# Side-chain replacements in a nanobody against a Thermoprotei nucleotidyltransferase domain

Target, a polymerase beta nucleotidyltransferase domain-containing protein from Thermoprotei: MASARWCPLSEVETFRRLVKERLGSRVLVLTLFGSRAEGRSTAASDVDVAVLPAGGGVEERLALACDVAELASRAFGVPEDRVDIVFLDDESLPIELLFKAVAKGVLIYCRDAELYRDLRLRVTSEYLDFRVFKEKLGLTQAYLRALRRDLVGEGRGAAKGH

Starting nanobody: QVQLVESGGGLVQAGGSLRLSCGASGTTFIPRYMGWYRQASGKQRELVASILINGQAFYADSVKGRFTISRDNAKNTVYLQMNSLKPEDTAVYYCKALIGDIDDYEDYWGQGTQVTVSS

Folding the sequences together gives this model.
Amino acid sequence: MASARWCPLSEVETFRRLVKERLGSRVLVLTLFGSRAEGRSTAASDVDVAVLPAGGGVEERLALACDVAELASRAFGVPEDRVDIVFLDDESLPIELLFKAVAKGVLIYCRDAELYRDLRLRVTSEYLDFRVFKEKLGLTQAYLRALRRDLVGEGRGAAKGH
Amino acid sequence: QVQLVESGGGLVQAGGSLRLSCGASGTTFIPRYMGWYRQASGKQRELVASILINGQAFYADSVKGRFTISRDNAKNTVYLQMNSLKPEDTAVYYCKALIGDIDDYEDYWGQGTQVTVSS
């Protein structure tokens, strides 16, 4: 009889409604990511939210983060301190996290569908470029290890050719 | 009535450390964020660091890697650990707290504590 309170789609739709009603003028994009977006959450799971603000300085961003945390707390029934907020325009954000939040995340709100689509395409392209770069760096390091073995002869656990 | 009380300021030599504290009293609510601003003589007040109720912290570029903000929600207290202090960190440091919810909140400010870094 009371099992409906465990339905993830009901909580997500509640969050979508609250964000649209209360934050629509302050947000360009808002996504849910992490375990709740991937369908593997429990009642104990954190709520991970990514936000692209419509504008404003640091003060408006801090207030927005607080308001997002409160609305997510209401929608998912978690304490406000269990809501983690990421700003999508934070230049220090690792590309892996940005990709997880935007491309793998569940869309909660966007002001403009074309904006969101373009953001997803850009983030995906940058992530794929990063993956290629990491692979090339790994090849260089493998080459350097092989070069050292050929020139010096290292005794322990020498790797075979790959 | 909500009051913010800063402590821990003082005179320190360059390269030294100080730890500021600010307690919020007169409220049963946990501040939604707390933070530190500073104002050097003849300059505008600037954000130094802030921390949300969930522990997420934000820093001005000028203090990243040197300052650490933390909070104790049970005591409604925020701390600023200031390491590797420089003369340009000399300022009055103000505590700020946001108290309330999305429908009705206010900013509260402390009286300020002087930090002086001598060369």

The site ran along a target helix bearing V58, E59, L62, C66, D67 and E70. Around it lay R22, the acidic loop residues E80 and D81, and a strand carrying V83, I85 and F87. Numbering is sequential along each chain, with no antibody scheme applied.

All structures and effects on binding described here were computed, and none was measured. Each step made replacements in the working design, the best nanobody up to that point, and was compared with it.

## CDR2 against the helix and strand

The first step was S50V/N54R. Binder S50 had rested on target L62, while N54 lay against target D81 and hydrogen-bonded to the backbone of V83. The modelled interaction got much weaker, and the variant could not be placed reliably. Losing the asparagine's backbone bond may have mattered, but the two replacements were not separated.

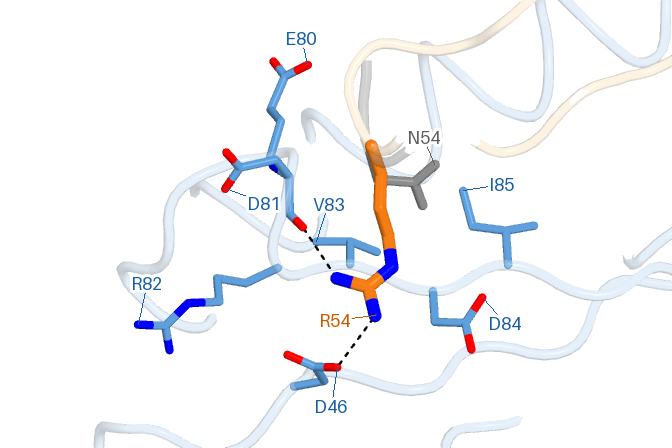
N54R near target D81 and V83, with the old side chain gray, the new one orange and target residues blue. Only one of the repeated predictions is pictured each time, with dashes for its possible hydrogen bonds; the discussion ignores those that don't recur across predictions.

L52V shortened a binder leucine that only grazed target L62, A65 and C66. This variant was predicted to bind far more weakly and had no dependable pose. Such light contacts hardly explained the loss, though leucine may have filled space or supported the loop in a way that β-branched valine could not.

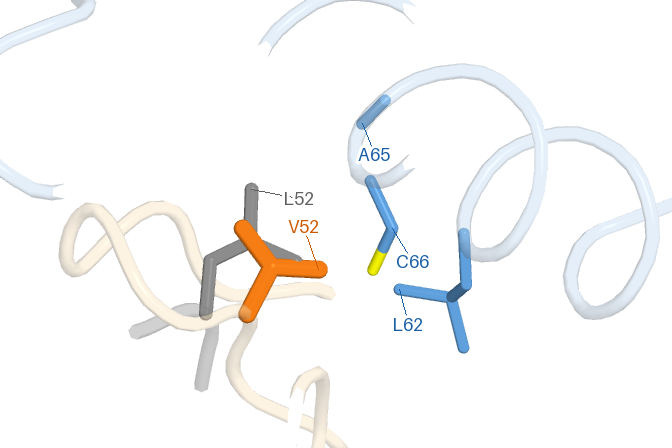
L52V beside target L62, A65 and C66.

## The loops facing the charged patches

I102M changed a CDR3 residue that packed against target R22, D67, E70 and L71 and made a backbone hydrogen bond to E70. Predicted binding was essentially unchanged, and isoleucine stayed. Methionine reproduced all these contacts, suggesting that another sizeable aliphatic chain could do the same job.

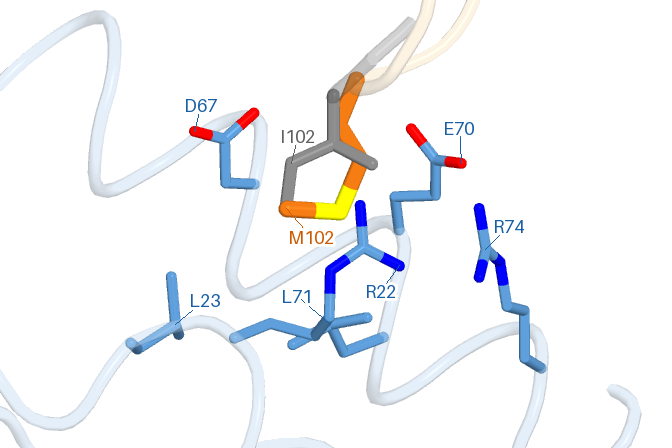
I102M among target R22, D67, E70 and L71.

Next came R32M. The binder's arginine had formed salt bridges with target D67, E70 and E80, besides touching C66 and hydrogen-bonding to its backbone. The modelled interaction weakened sharply, leaving no trustworthy pose. Methionine has length but no charge, so the acidic cluster had probably lost a partner it needed.

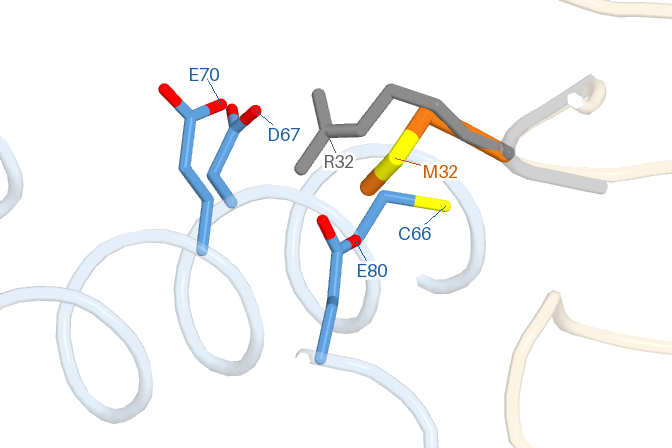
R32M near target C66, D67, E70 and E80, with the variant laid onto the earlier design's pose.

I53H/N54H/K96N replaced binder I53, which lay on target E80 and D81; N54, bonded to the target's V83 backbone; and K96, paired with target E59. Predicted binding fell steeply, and the placement became uncertain. Packing, a hydrogen bond and a salt bridge were all at stake, so no single cause could be assigned.

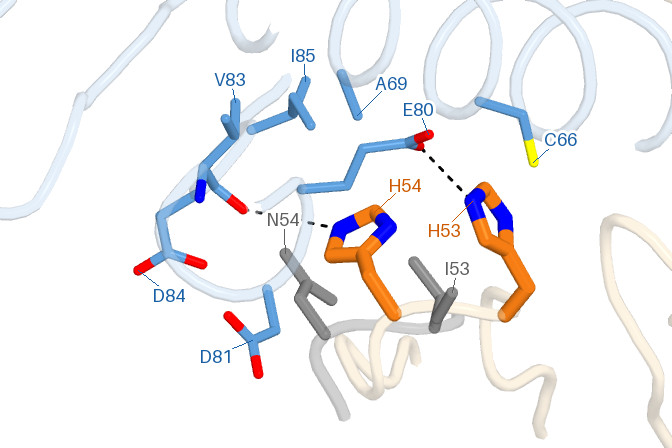
I53H and N54H near target E80, D81 and V83.

Y105R replaced a CDR3 tyrosine that just brushed target A63 and D67. The variant was predicted to bind more tightly and became the working design. Arginine formed a salt bridge with D67, which apparently outweighed its closeness to the positive target R26. Binder R32 gave up its own bridge to D67, and I102 lost touch with target L71.

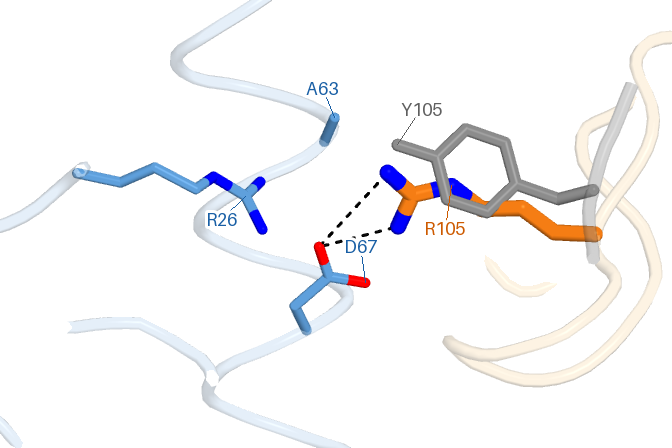
Y105R near target R26, A63 and D67.

S50W/I102H put rings in place of binder S50, on target L62, and I102, on target R22, D67 and E70. The modelled interaction got much weaker. Tryptophan reached target E59 as well as L62, while histidine contacted only E70. Binder R105 gained a bridge to E70, but R32 lost one, and Y33 lost its hydrogen bond to target E59. The added bulk may have disturbed these neighbors.

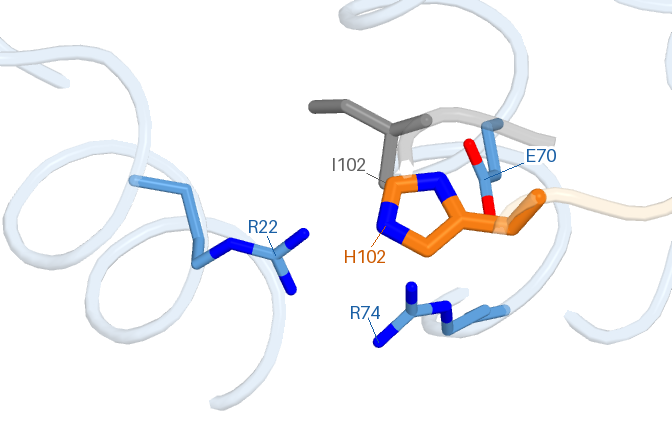
I102H near target R22, E70 and R74, with the old binder laid onto the new pose.

D103Y replaced the binder aspartate that formed a salt bridge with target R22. Weaker binding was predicted. Tyrosine packed against and hydrogen-bonded to both R22 and target R74, while binder I102 came away from R22. A charge pair seemed to be worth more here than a larger neutral contact.

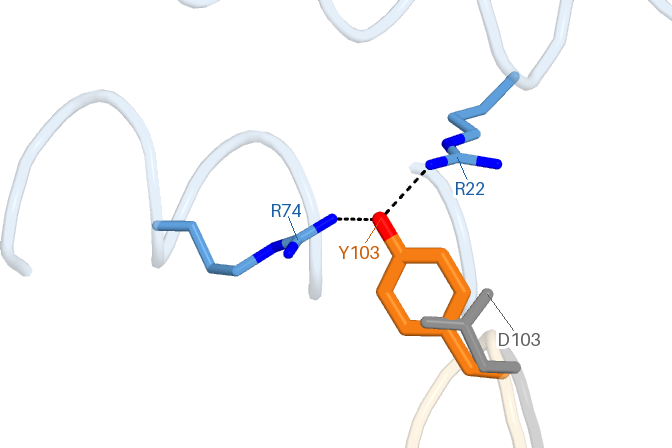
D103Y beside target R22 and R74.

R32L returned to the binder arginine, which by now lay on target C66 and bridged to E70 and E80. The modelled interaction was far weaker. Leucine kept only the C66 contact, and binder Y33 lost its bond to target E59. As with methionine, a hydrophobic chain apparently could not substitute for the positive charge.

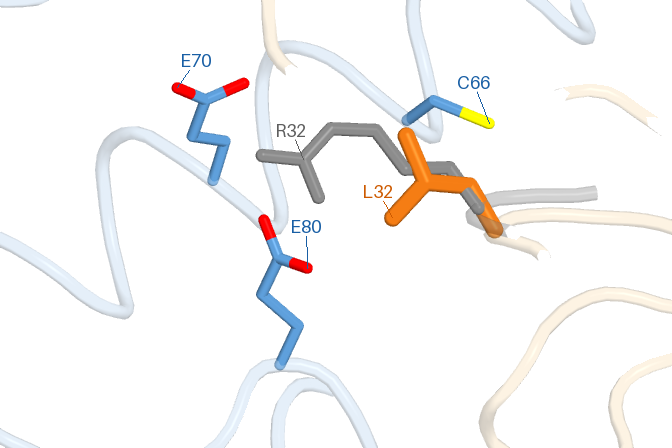
R32L facing target C66, E70 and E80.

## CDR1 and the surrounding loops

Y33Q/Q56D/R105S changed three binder residues. Y33 had covered target L62 and C66 and hydrogen-bonded to E59, Q56 had packed on target I85 and bonded to its backbone, and R105 had paired with target D67. The variant was predicted to bind much more weakly. Glutamine retained only L62, aspartate scarcely reached I85, and serine made no lasting contact. Losses in all three loops plausibly added up.

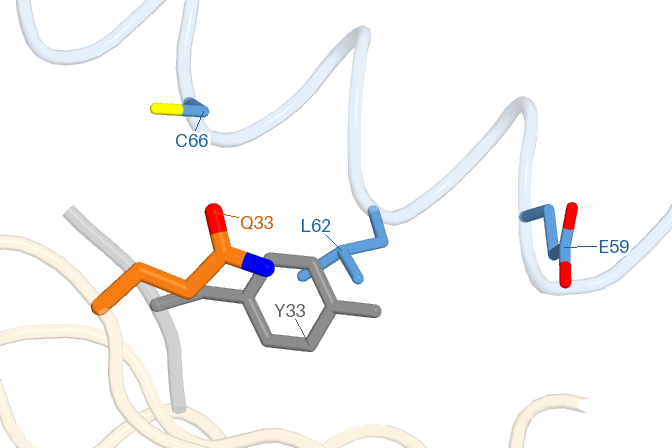
Y33Q near target E59, L62 and C66.

Y33W/I53R/N54H altered the same binder tyrosine, along with I53 on target E80 and D81 and N54 at target D81 and V83. Predicted binding dropped a long way. Tryptophan covered L62 and C66 without bonding to E59, and histidine preserved the V83 bond. R53 bridged to E80, while binder R32 switched from E80 to target D67. The two arginines may have competed, though the rings could also have been responsible.

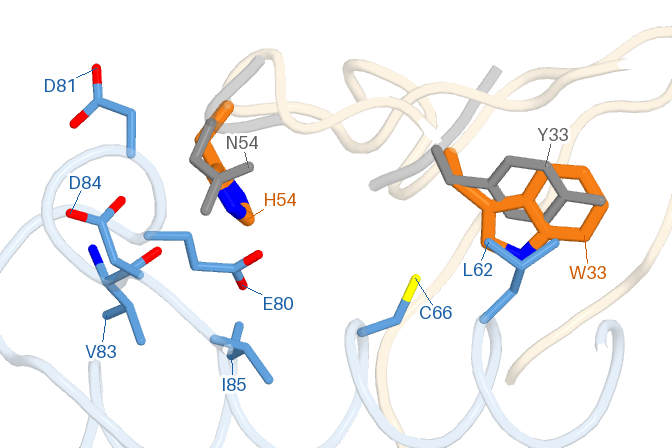
Y33W and N54H near target L62, C66, D81 and V83.

R32K/D101T replaced the binder arginine bridging target E70 and E80, and an aspartate lying close to the like-charged E70. The modelled interaction got stronger, and both replacements entered the working design. Lysine kept both bridges and packed on target C66 and E80, threonine only skimmed E70, and binder N54 gained a hydrogen bond to target D84. Relieving repulsion while retaining the cation was a likely explanation, but neither replacement was tested alone.

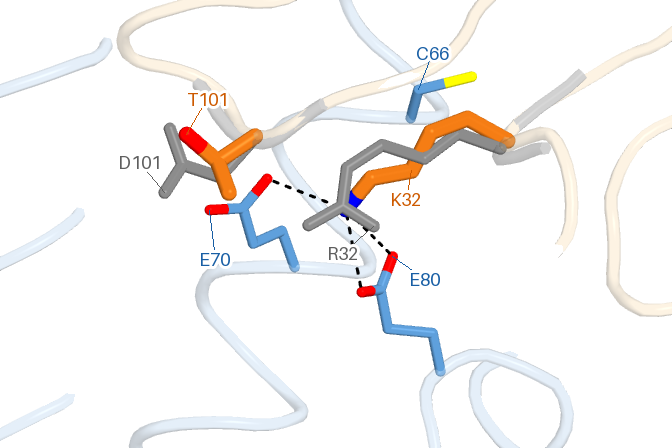
R32K and D101T near target C66, E70 and E80.

K96P/I102V changed the binder lysine paired with target E59 and the isoleucine spanning target R22, D67 and E70. A large loss of binding was predicted. Proline made no steady contact, valine held only E70, and binder K32 no longer packed on target C66 or E80. Proline may have distorted the base of CDR3, and valine may have been too short.

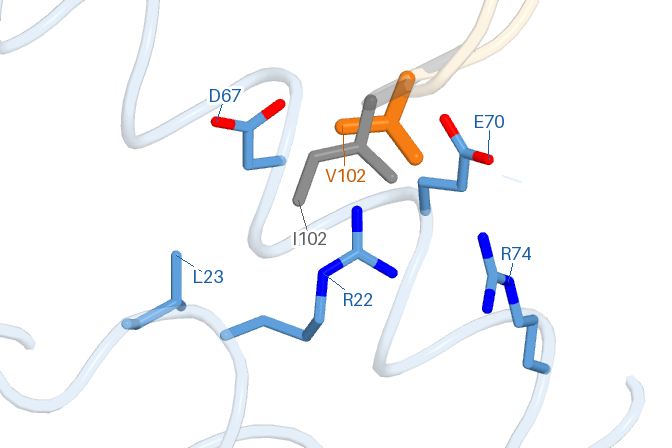
I102V near target R22, D67 and E70.

K32Y/Y33L replaced the binder lysine bridging target E70 and E80 and the tyrosine contacting target E59, L62 and C66. The modelled interaction became much weaker. Y32 packed on target A65, C66, A69 and E80, and L33 still covered L62 and C66, but the salt bridges and the E59 bond were gone. This fitted the earlier losses with uncharged residues at 32, although L33 may have contributed.

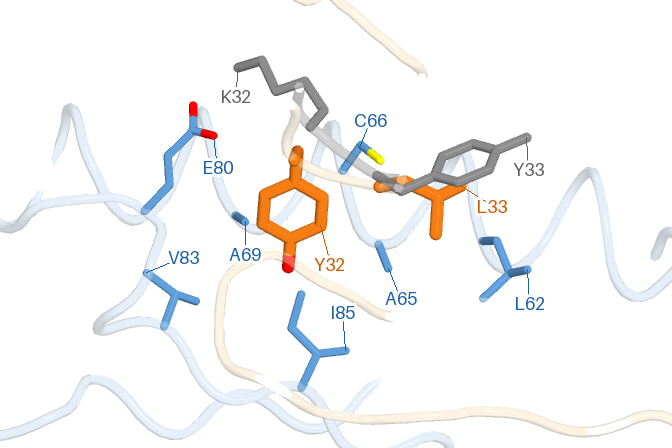
K32Y and Y33L near target L62, A65, C66 and E80.

Y33F/I53P/D103N removed the binder hydroxyl bonded to target E59, the isoleucine on target E80 and D81, and the charge paired with target R22. This design was expected to bind far more weakly. Phenylalanine kept L62 and C66, proline touched only D81, and asparagine offered R22 a neutral hydrogen bond. The lost charge echoed D103Y, but the hydroxyl or a proline-stiffened loop could also have mattered.

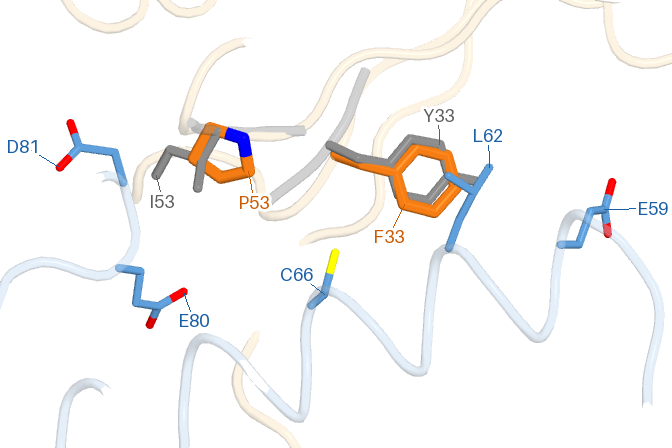
Y33F and I53P near target E59, L62, E80 and D81.

## CDR2 and the tip of CDR3

S50N enlarged the binder serine resting on target L62. The modelled interaction held about level, and serine was retained. Asparagine made the same contact, so the position seemed to accept a modest polar side chain without benefiting from it.

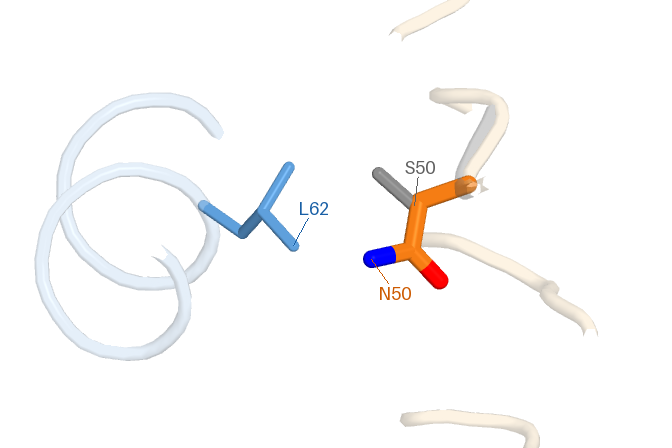
S50N beside target L62.

I53R/Q56M/I99L replaced binder I53 on target E80 and D81, Q56 on target I85 and its backbone, and I99, which had no steady target contact. Tighter binding was predicted, and all three were carried forward. Methionine traded the backbone bond for packing on I85 and target F87, R53 merely grazed D81, and L99 stayed clear. Binder L47, L52 and F58 gained contacts along the target helix, while the bridge from binder K96 to target E59 and the bond from binder N54 to target D84 disappeared. Better hydrophobic packing was a plausible cause, though no replacement was isolated.

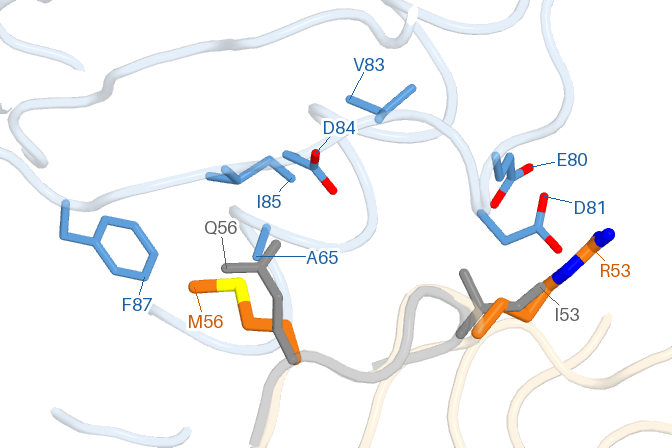
Q56M and I53R near target D81, I85 and F87.

I102H/D103E changed the binder isoleucine on target R22, D67 and E70 and the aspartate now bridging target R22 and R74. The modelled interaction weakened greatly. Histidine contacted only D67, and glutamate, despite its charge, found no stable partner. A bridge from binder R53 to target E80 appeared but did not compensate. The CDR3 tip apparently depended on shape as well as charge.

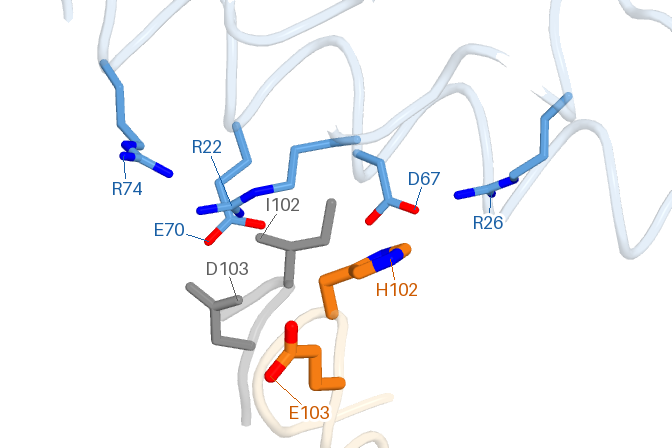
I102H and D103E near target R22, D67, E70 and R74.

## The whole interface

The best design overall carried R32K/I53R/Q56M/I99L/D101T/Y105R. It was predicted to bind far more tightly than the starting nanobody, with a confidently modelled interface.

Final nanobody: QVQLVESGGGLVQAGGSLRLSCGASGTTFIPKYMGWYRQASGKQRELVASILRNGMAFYADSVKGRFTISRDNAKNTVYLQMNSLKPEDTAVYYCKALLGTIDDREDYWGQGTQVTVSS

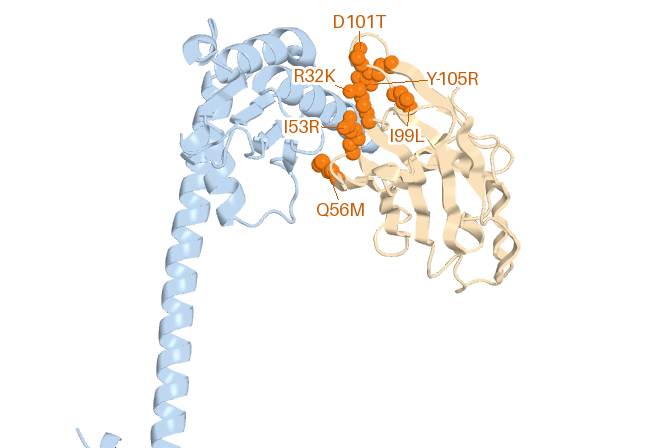
The final complex, with the target pale blue, the binder pale orange and side chains that differ from the start as orange spheres.

The predictions favored charge matching around a hydrophobic center. On the binder, that meant lysine or arginine at 32 for target E70 and E80, arginine at 105 for target D67, and aspartate at 103 for target R22 and R74. A neutral residue at 101, beside target E70, accompanied one gain, and position 102 suited isoleucine or methionine.

In the center, the preferred binder had Y33 and L52 over target L62 and C66, F58 across the target helix and F87, and M56 on target I85 and F87. Framework Y37 and L47 met target E59, N54 bonded to the target's V83 backbone, and a small polar residue sufficed at 50.

The clearest things to avoid, by these predictions, were an uncharged residue at binder position 32, valine at 52 and tyrosine at 103. Replacing Y33, N54 or K96, or putting histidine or valine at 102, also went with large predicted losses, but always in combination with other changes.